The target is a bacterial MmcQ/YjbR family DNA-binding protein with this sequence: MNAAQFRRLALALPEVVEHEHHDHPDFRVGGKVFATLGPDGSWAMVKLPPDAQADLIDRDPEAYEPMPGAWGRQGCTRVSLTAAQRTDVEPALALAWHTRATPAIRKKHGGGR

The starting design is a 92-residue minibinder: MSELERLYEALFRLFKRYDFVPDEMKVVVGSVAPDRLEDMETLEERRRFKREVIGDYLEVAERAGESEEVRAELFRLMDRIFELIIDRIARQ

The two are predicted to dock like this:
């Protein structure tokens, strides 16, 4: 997949706001970042719970790896867009959104249990 | 422009001028650091994370062969950025 497809998937989630920051967009819900795009459009970051991050990396370590250092240990996950499958990325974005969304936002859009 | 915004601008100028930091590390320090620090429960957790992150960036600069002057400026900027964010959280 490519950066435009990733952006479209992120923005399709409810109440997502795109913010431009130092030559890269980030995607926020309730003011919290759940995903970013790299400046060259070849990779993205999705912020996942560490157990979901481990599962995704296990499924395809060529496409998915931790972000460097302390960031990766905290669940920030690098996605190689050229190698990534939409069938992995779309659920990962939904989980990242759900994890960062407020209880009120989750309740409003059917994800707020 | 706030002091935090000025410090981030200076940090990204340093990243551009010396070009030793991978884009992945530039993106997350800019976009993710405030949110991650807010997610933590204690001051000690925030300061541990600060030390770990700054250490990662200093290690990259050292492996790239950057001078002690560049590494000191990197530390100064990141230390102050993290302290301002941590102090702001403590006042909430």
């Amino acid at each position: 997949m490519n950066a435009a497809q990733f952006r479209r998937l992120a923005l399709a989630l409810p109440e997502v706001v795109e913010h431009e920051h130092h030559d890269h967009p980030d995607f926020r819900v309730g003011g919290k970042v759940f995903a970013t795009l790299g400046p060259d459009g070849s990779w993205a970051m999705v912020k996942l719970p560490p157990d979901a991050q481990a599962d995704l990396i296990d499924r395809d370590p060529e496409a998915y790896e931790p972000m460097p250092g302390a960031w990766g240990r905290q669940g920030c996950t690098r996605v190689s867009l050229t190698a990534a499958q939409r069938t992995d990325v779309e659920p990962a974005l939904a989980l990242a959104w759900h994890t960062r969304a407020t209880p009120a936002i989750r309740k409003k859009h059917g994800g707020g249990r | 422009m706030s002091e935090l915004e000025r410090l981030y601008e200076a940090l990204f100028r340093l990243f551009k001028r010396y070009d030793f930091v991978p884009d992945e590390m530039k993106v997350v320090v800019g976009s993710v650091a405030p949110d991650r620090l807010e997610d933590m429960e204690t001051l000690e957790e925030r300061r541990r994370f600060k030390r770990e992150v700054i250490g990662d960036y200093l290690e990259v600069a050292e492996r790239a062969g950057e001078s002690e002057e560049v590494r000191a400026e990197l530390f100064r900027l990141m230390d102050r950025i993290f302290e301002l964010i941590i102090d702001r959280i403590a006042r909430q």

The site spans several target strands, which carry Trp43, Met45 and Lys47, along with a loop containing Met67 and helical segments bearing Trp71 and Arg100. The binder meets it mainly with helix 2, the following loop and helix 3. Nothing here is measured in a laboratory: structures and binding effects alike are computational predictions. Each design adds mutations to the best binder so far and is compared with it.

## Four positions across the binder

What do F12I, E24L, V29F and D35H do together? The design is predicted to bind far worse. It has no reliable modelled placement, so its new contacts are unknown. E24L removes the charge that pairs with target Arg78, a plausible cost, but any of the four could be responsible.

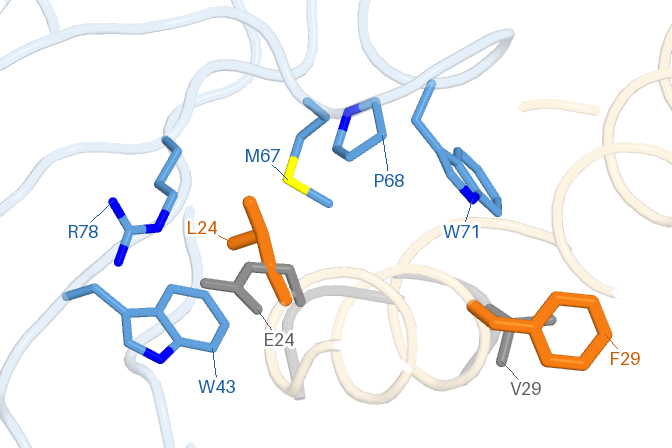
E24L and V29F, with old side chains in gray, new ones in orange, and target residues including Trp43, Trp71 and Arg78 in blue. Dashes in these pictures mark polar contacts in a single prediction; the text counts only contacts that most of the models share.

## Two acids become amides

How does the binder respond to E9Q and D39Q? The modelled interface deteriorates. Binder Glu9 only grazes the target, whereas Asp39 forms salt bridges with target Lys47 and Arg100. Neutral glutamine merely rests against Arg100, making lost charge pairing the likelier cause.

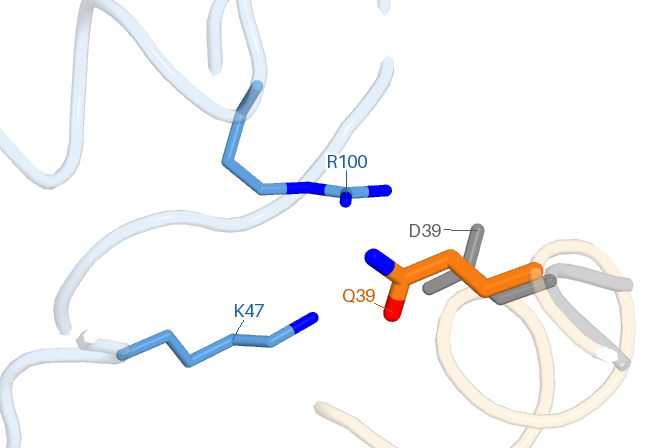
D39Q beside target Lys47 and Arg100.

## Leucine at position 12

What happens with F12L alone? It is predicted to diminish binding. Leucine still meets target His22, but binder Ser31 stops packing against target Asp26. A flat aromatic ring may suit the histidine better than a branched side chain does.

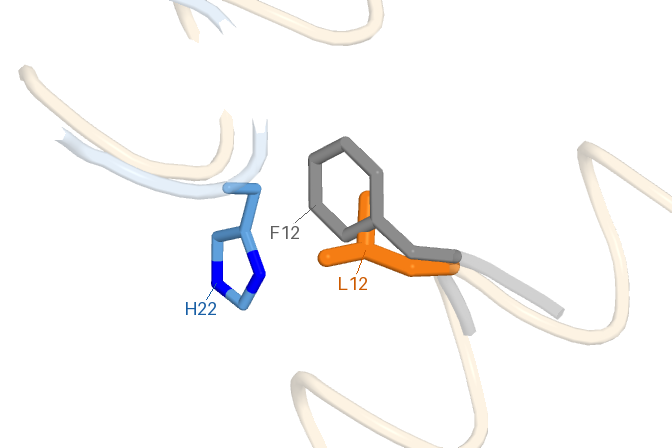
F12L beside target His22.

## Helices 3 and 4

What comes of pairing F49I with D87E? The modelled interface improves, and both are carried forward. Binder Phe49 lies against target Ala70, Trp71 and Gln74, while isoleucine only brushes Trp71. Position 87 makes no lasting contact either way. Helix 1 gains contacts with target His22 and Asp23 as helix 2 loses some, suggesting a shifted pose, though no clear explanation emerges.

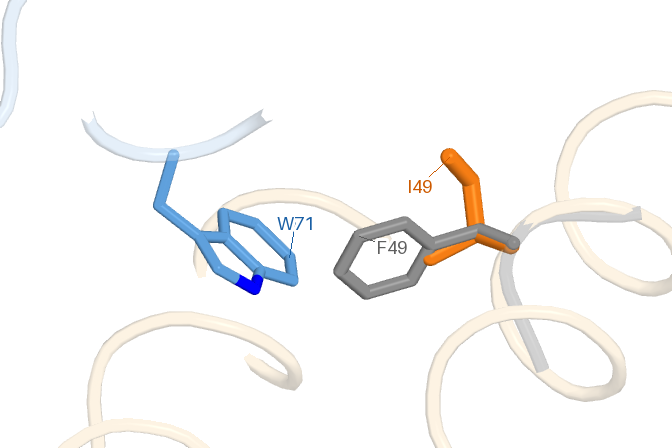
F49I near target Trp71, with the old binder overlaid on the new pose.

## Along helix 2

How do D23E, M25L, V28A and V32I fare? Together they are predicted to be damaging. Binder Ile32 adds target Met45 and Cys76 as partners, and binder Glu23 hydrogen-bonds to target Trp43 while staying near negatively charged target Asp40. Shrinking binder Val28 may offset the gains, but the contacts do not settle it.

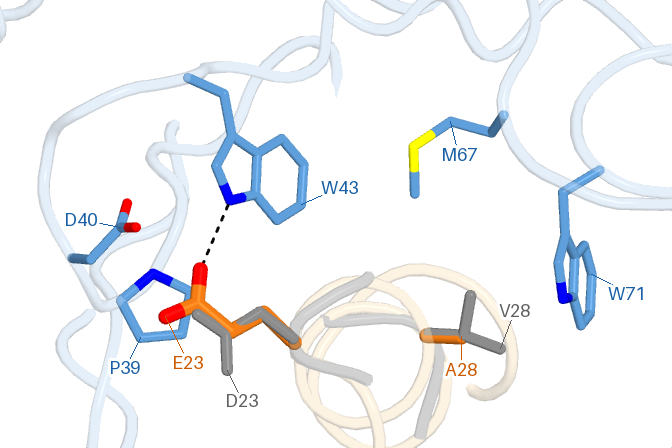
D23E and V28A with target Pro39, Asp40, Trp43, Met67 and Trp71.

## Longer side chains at 33 and 39

What follows from A33L and D39E? Predicted binding falls sharply. Binder position 33 still touches target Trp71, and the acid at 39 keeps target Arg100 while trading Lys32 for Lys47. Binder Asp35 loses its own bridge to that Lys47, so the added bulk may disturb the loop's charge pairing.

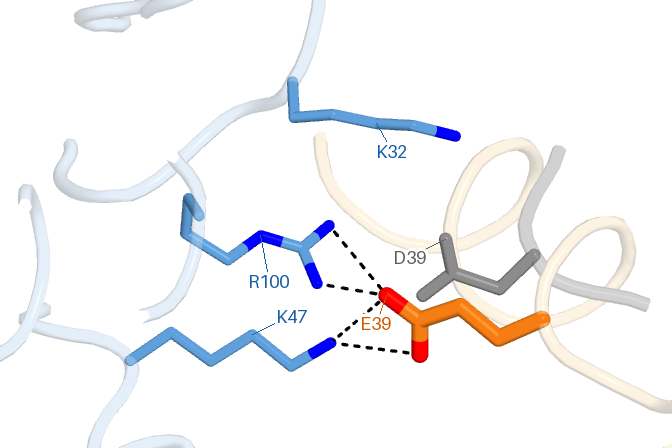
D39E among target Lys32, Lys47 and Arg100.

## Nonpolar residues at 32 and 36

Do V32F and R36V make a difference? They are predicted to be tolerated, with no clear gain, and are not kept. Binder Phe32 leaves target Trp71 for a broad patch including Val33, Met45 and Cys76. Binder Val36 replaces a hydrogen bond to target Gln74 with packing. Touching more residues need not mean a better fit.

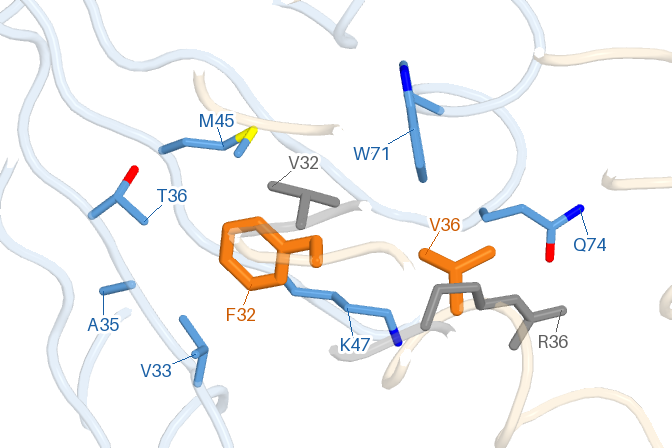
V32F and R36V with target residues including Val33, Met45, Lys47, Trp71 and Gln74.

## Glycine, proline and two glutamates

What is the effect of D23G, E24P, V27E and R36E? The modelled interface deteriorates greatly. Binder Glu36 gains a salt bridge to target Lys47, but Pro24 gives up the one to target Arg78. Glycine and proline may also loosen helix 2, and binder Glu27 puts a charge against target Trp43, where valine offers a nonpolar surface.

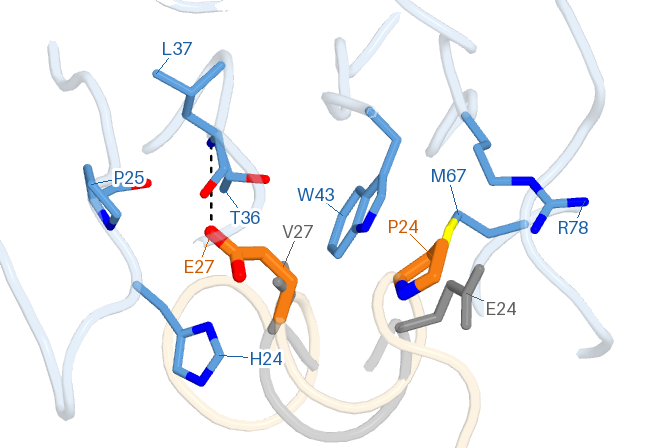
V27E and E24P with target residues including His24, Thr36, Trp43 and Arg78.

## A ring at position 29

What does V29F do by itself? It is predicted to be highly damaging. In the best design so far, Val29 has no stable target contact, and phenylalanine only skims target Trp71. Helix 1 loses contacts as helix 2 gains others, hinting that the ring changes how the binder sits.

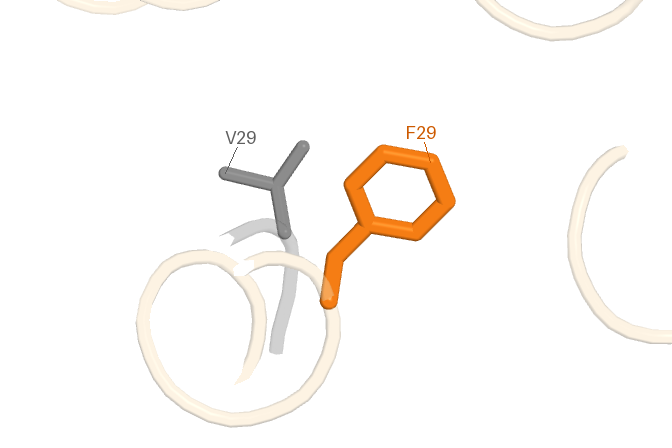
V29F, with no target residue near enough to be drawn.

## Isoleucine in the loop

How does R36I play out? It is predicted to boost binding and is kept. Arginine hydrogen-bonds to target Gln74 and leans on Trp71, whereas isoleucine packs against both and against target Lys47. Binder Val28 also gains target Met45 and Met67. Replacing a positive charge near a lysine with a compact nonpolar group probably helps.

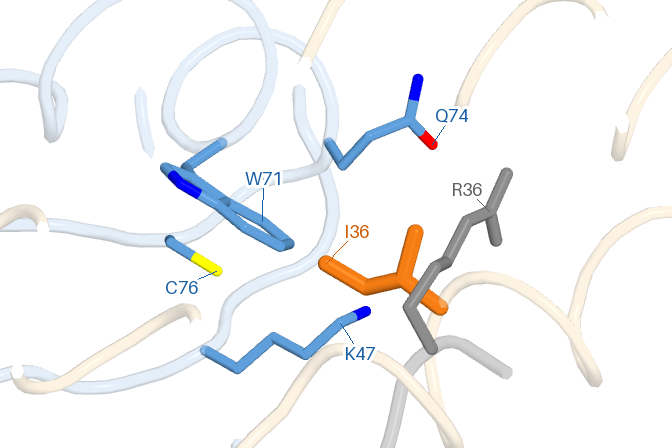
R36I with target Lys47, Trp71, Gln74 and Cys76.

## Positions 25 and 35

Where do M25V and D35W lead? This design is predicted to bind much worse. Binder Asp35 hydrogen-bonds to the backbone of target Val33 and pairs with target Arg100, and tryptophan replaces both interactions with simple packing on Val33. Binder Val25 also loses target Pro68, although the missing polar anchors look more important.

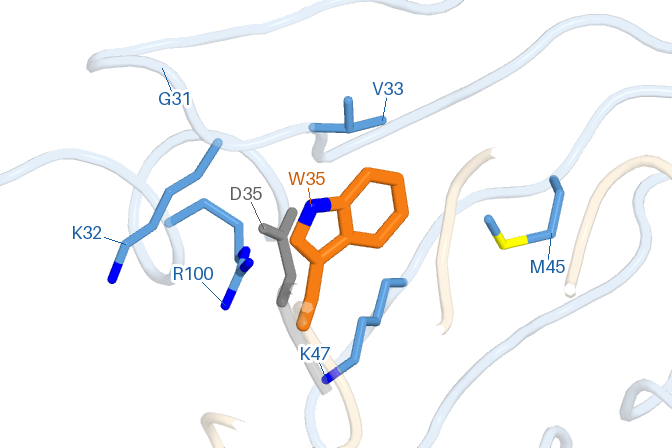
D35W with target residues including Lys32, Val33 and Arg100.

## A methionine and three phenylalanines

What happens when V28M, V29F, M40F and I49F arrive together? The combination is predicted to be advantageous and becomes the best design so far. Binder Met28 reaches target Cys76 as well as Met45, Met67 and Trp71. Binder Phe29 meets target Trp71, Phe40 settles against target Gln74, and the restored Phe49 covers target Ala70, Trp71 and Gln74.

Fuller packing around that tryptophan is a plausible reason, but no single mutation can take the credit. V29F alone is predicted to be very damaging in an earlier background, so its effect may depend on its neighbours.

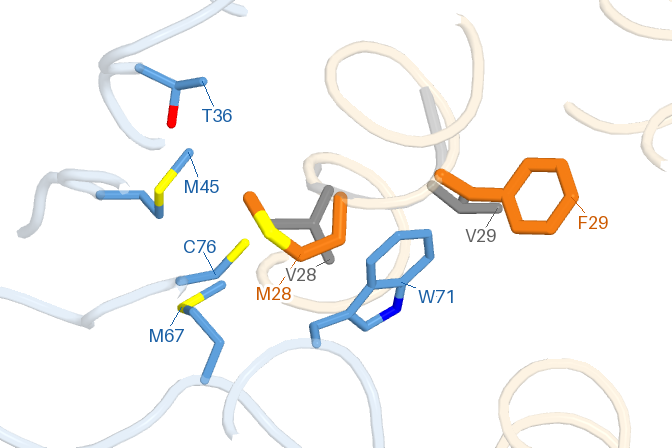
V28M and V29F with target Thr36, Met45, Met67, Trp71 and Cys76.

## The hydroxyl at position 8

Does Y8F matter? Predicted binding is essentially unchanged, and tyrosine stays. Binder Tyr8 hardly reaches target His22, and phenylalanine makes no persistent contact, so the hydroxyl seems to contribute little.

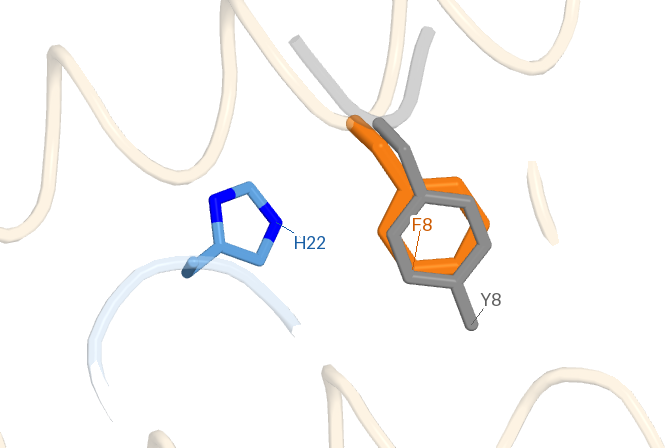
Y8F near target His22.

## Helices 1 and 3

What do F12Y and R48E bring? The pair is predicted to be tolerated, without a gain, and is set aside. Binder Tyr12 rests on target His22 as phenylalanine does, consistent with a preference for a ring there. Binder position 48 stays clear of the target with either charge.

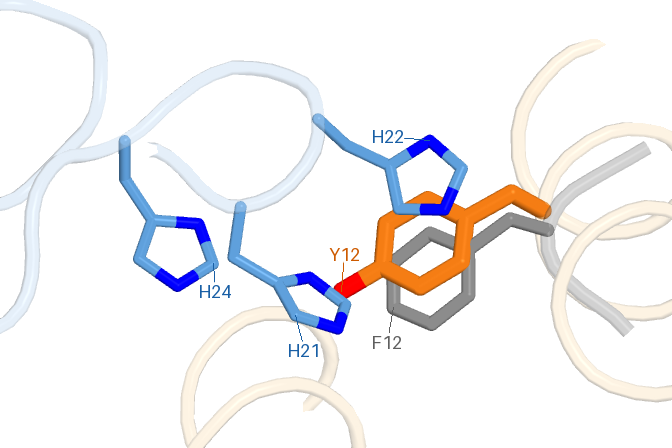
F12Y beside target His21, His22 and His24.

## Redistributing bulk

How does a design with F12Y, M28G, A33L and F40L compare? It is predicted to bind worse. Glycine at binder position 28 loses target Met45, Met67 and Cys76, and Leu40 scarcely reaches target Gln74. Positions 12 and 33 keep their partners, so the uncovered nonpolar patch is a likely cause.

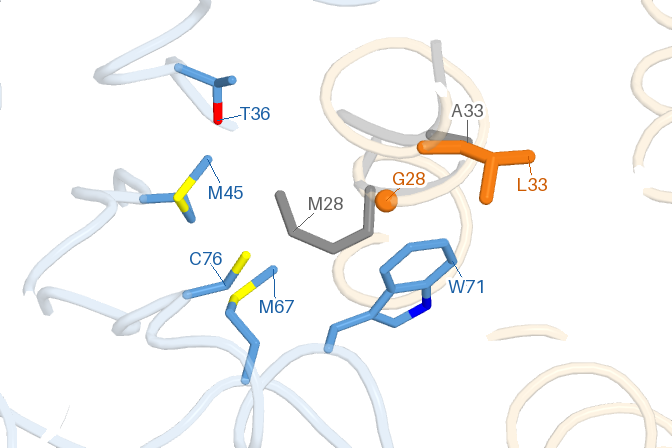
M28G and A33L with target residues including Met45, Met67, Trp71 and Cys76.

## Lysine in the loop

What does I36K do? The modelled interface deteriorates. The new lysine hydrogen-bonds to target Gln74, but gives up packing on Trp71 and brings a positive charge close to target Lys47. This echoes the starting arginine and suggests that the hydrogen bond does not repay those costs.

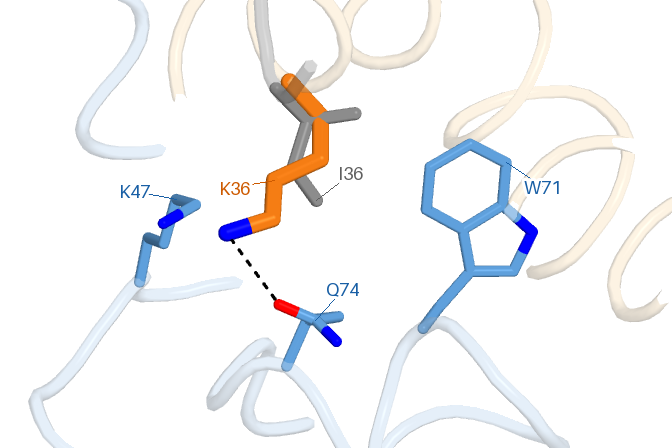
I36K with target Lys47, Trp71 and Gln74.

## Two acids and two rings

What results from Y8F, D23N, E24V and F40P? The set is predicted to diminish binding. Binder Val24 keeps glutamate's packing but cannot bridge to target Arg78, while Asn23 and Pro40 draw back from target Pro39 and Gln74, respectively. Since Y8F alone looks neutral, these other changes probably account for the decline.

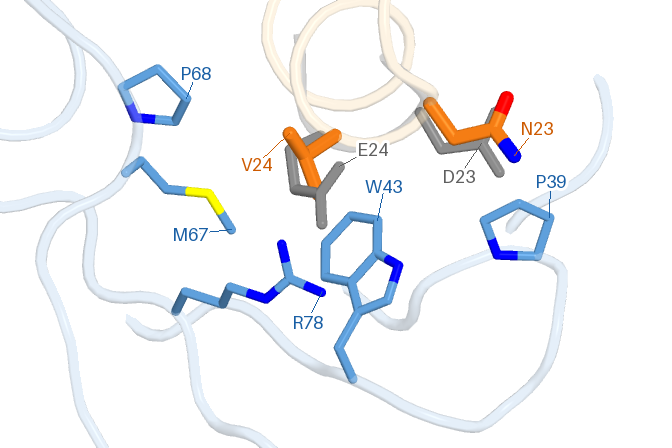
E24V and D23N with target Pro39, Trp43, Met67, Pro68 and Arg78.

## Alanine, threonine and two prolines

How does the binder take M28A, V32P, D35T and E52P? They are predicted to be severely damaging. Binder Ala28 retains only target Trp71. Thr35 swaps a salt bridge to target Arg100 for hydrogen bonds, and Pro52 loses the bridge to target Arg73. Both prolines also fall in binder helices, which they may distort.

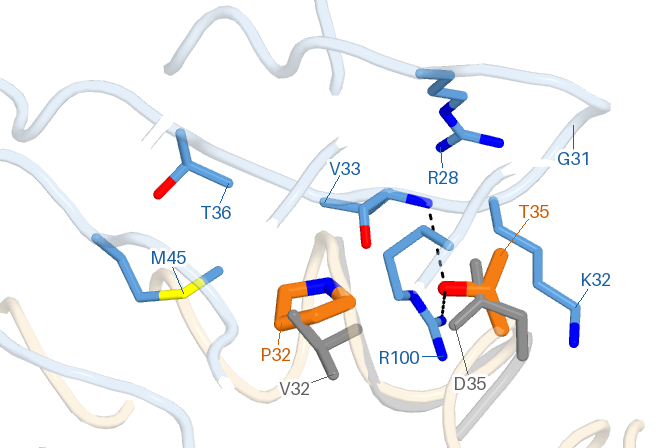
D35T and V32P with target residues including Lys32, Val33, Met45 and Arg100.

## What this target wants

The best design overall comes from the V28M, V29F, M40F and I49F combination, and is predicted to bind far better than the start, with a confidently modelled interface. Its net mutations are V28M, V29F, R36I, M40F and D87E, with position 49 back to phenylalanine.

Its sequence is: MSELERLYEALFRLFKRYDFVPDEMKVMFGSVAPDILEDFETLEERRRFKREVIGDYLEVAERAGESEEVRAELFRLMDRIFELIIERIARQ

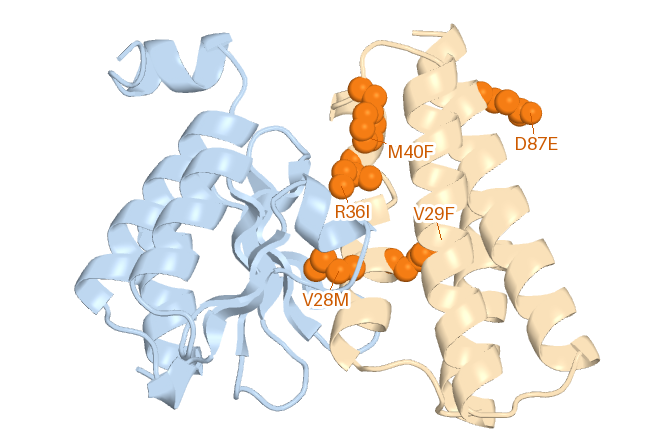
The final complex, with the target in pale blue, the binder in pale orange and side chains that differ from the start as orange spheres.

The predictions favor nonpolar packing around target Trp71, supplied by binder Met28, Phe29, Val32, Ile36, Phe49, Val53 and Tyr57. A long hydrophobic side chain at 28 also reaches target Met45, Met67 and Cys76, while binder Phe40 covers target Gln74. The gain from the larger residues at 28, 29, 40 and 49 is seen only as a group. Single mutations support isoleucine over a positive residue at 36, and an aromatic ring over leucine at 12.

Around that core, the predictions favor keeping the binder's acids: Glu24 for target Arg78, Asp35 and Asp39 for the target's Lys47 and Arg100 region, and Glu52 for target Arg73. Designs that replace these acids, shrink position 28, put leucine at 33, or introduce proline or glycine into the contacting helices are all predicted to bind worse, though each of these lessons rests on mutations made in combination.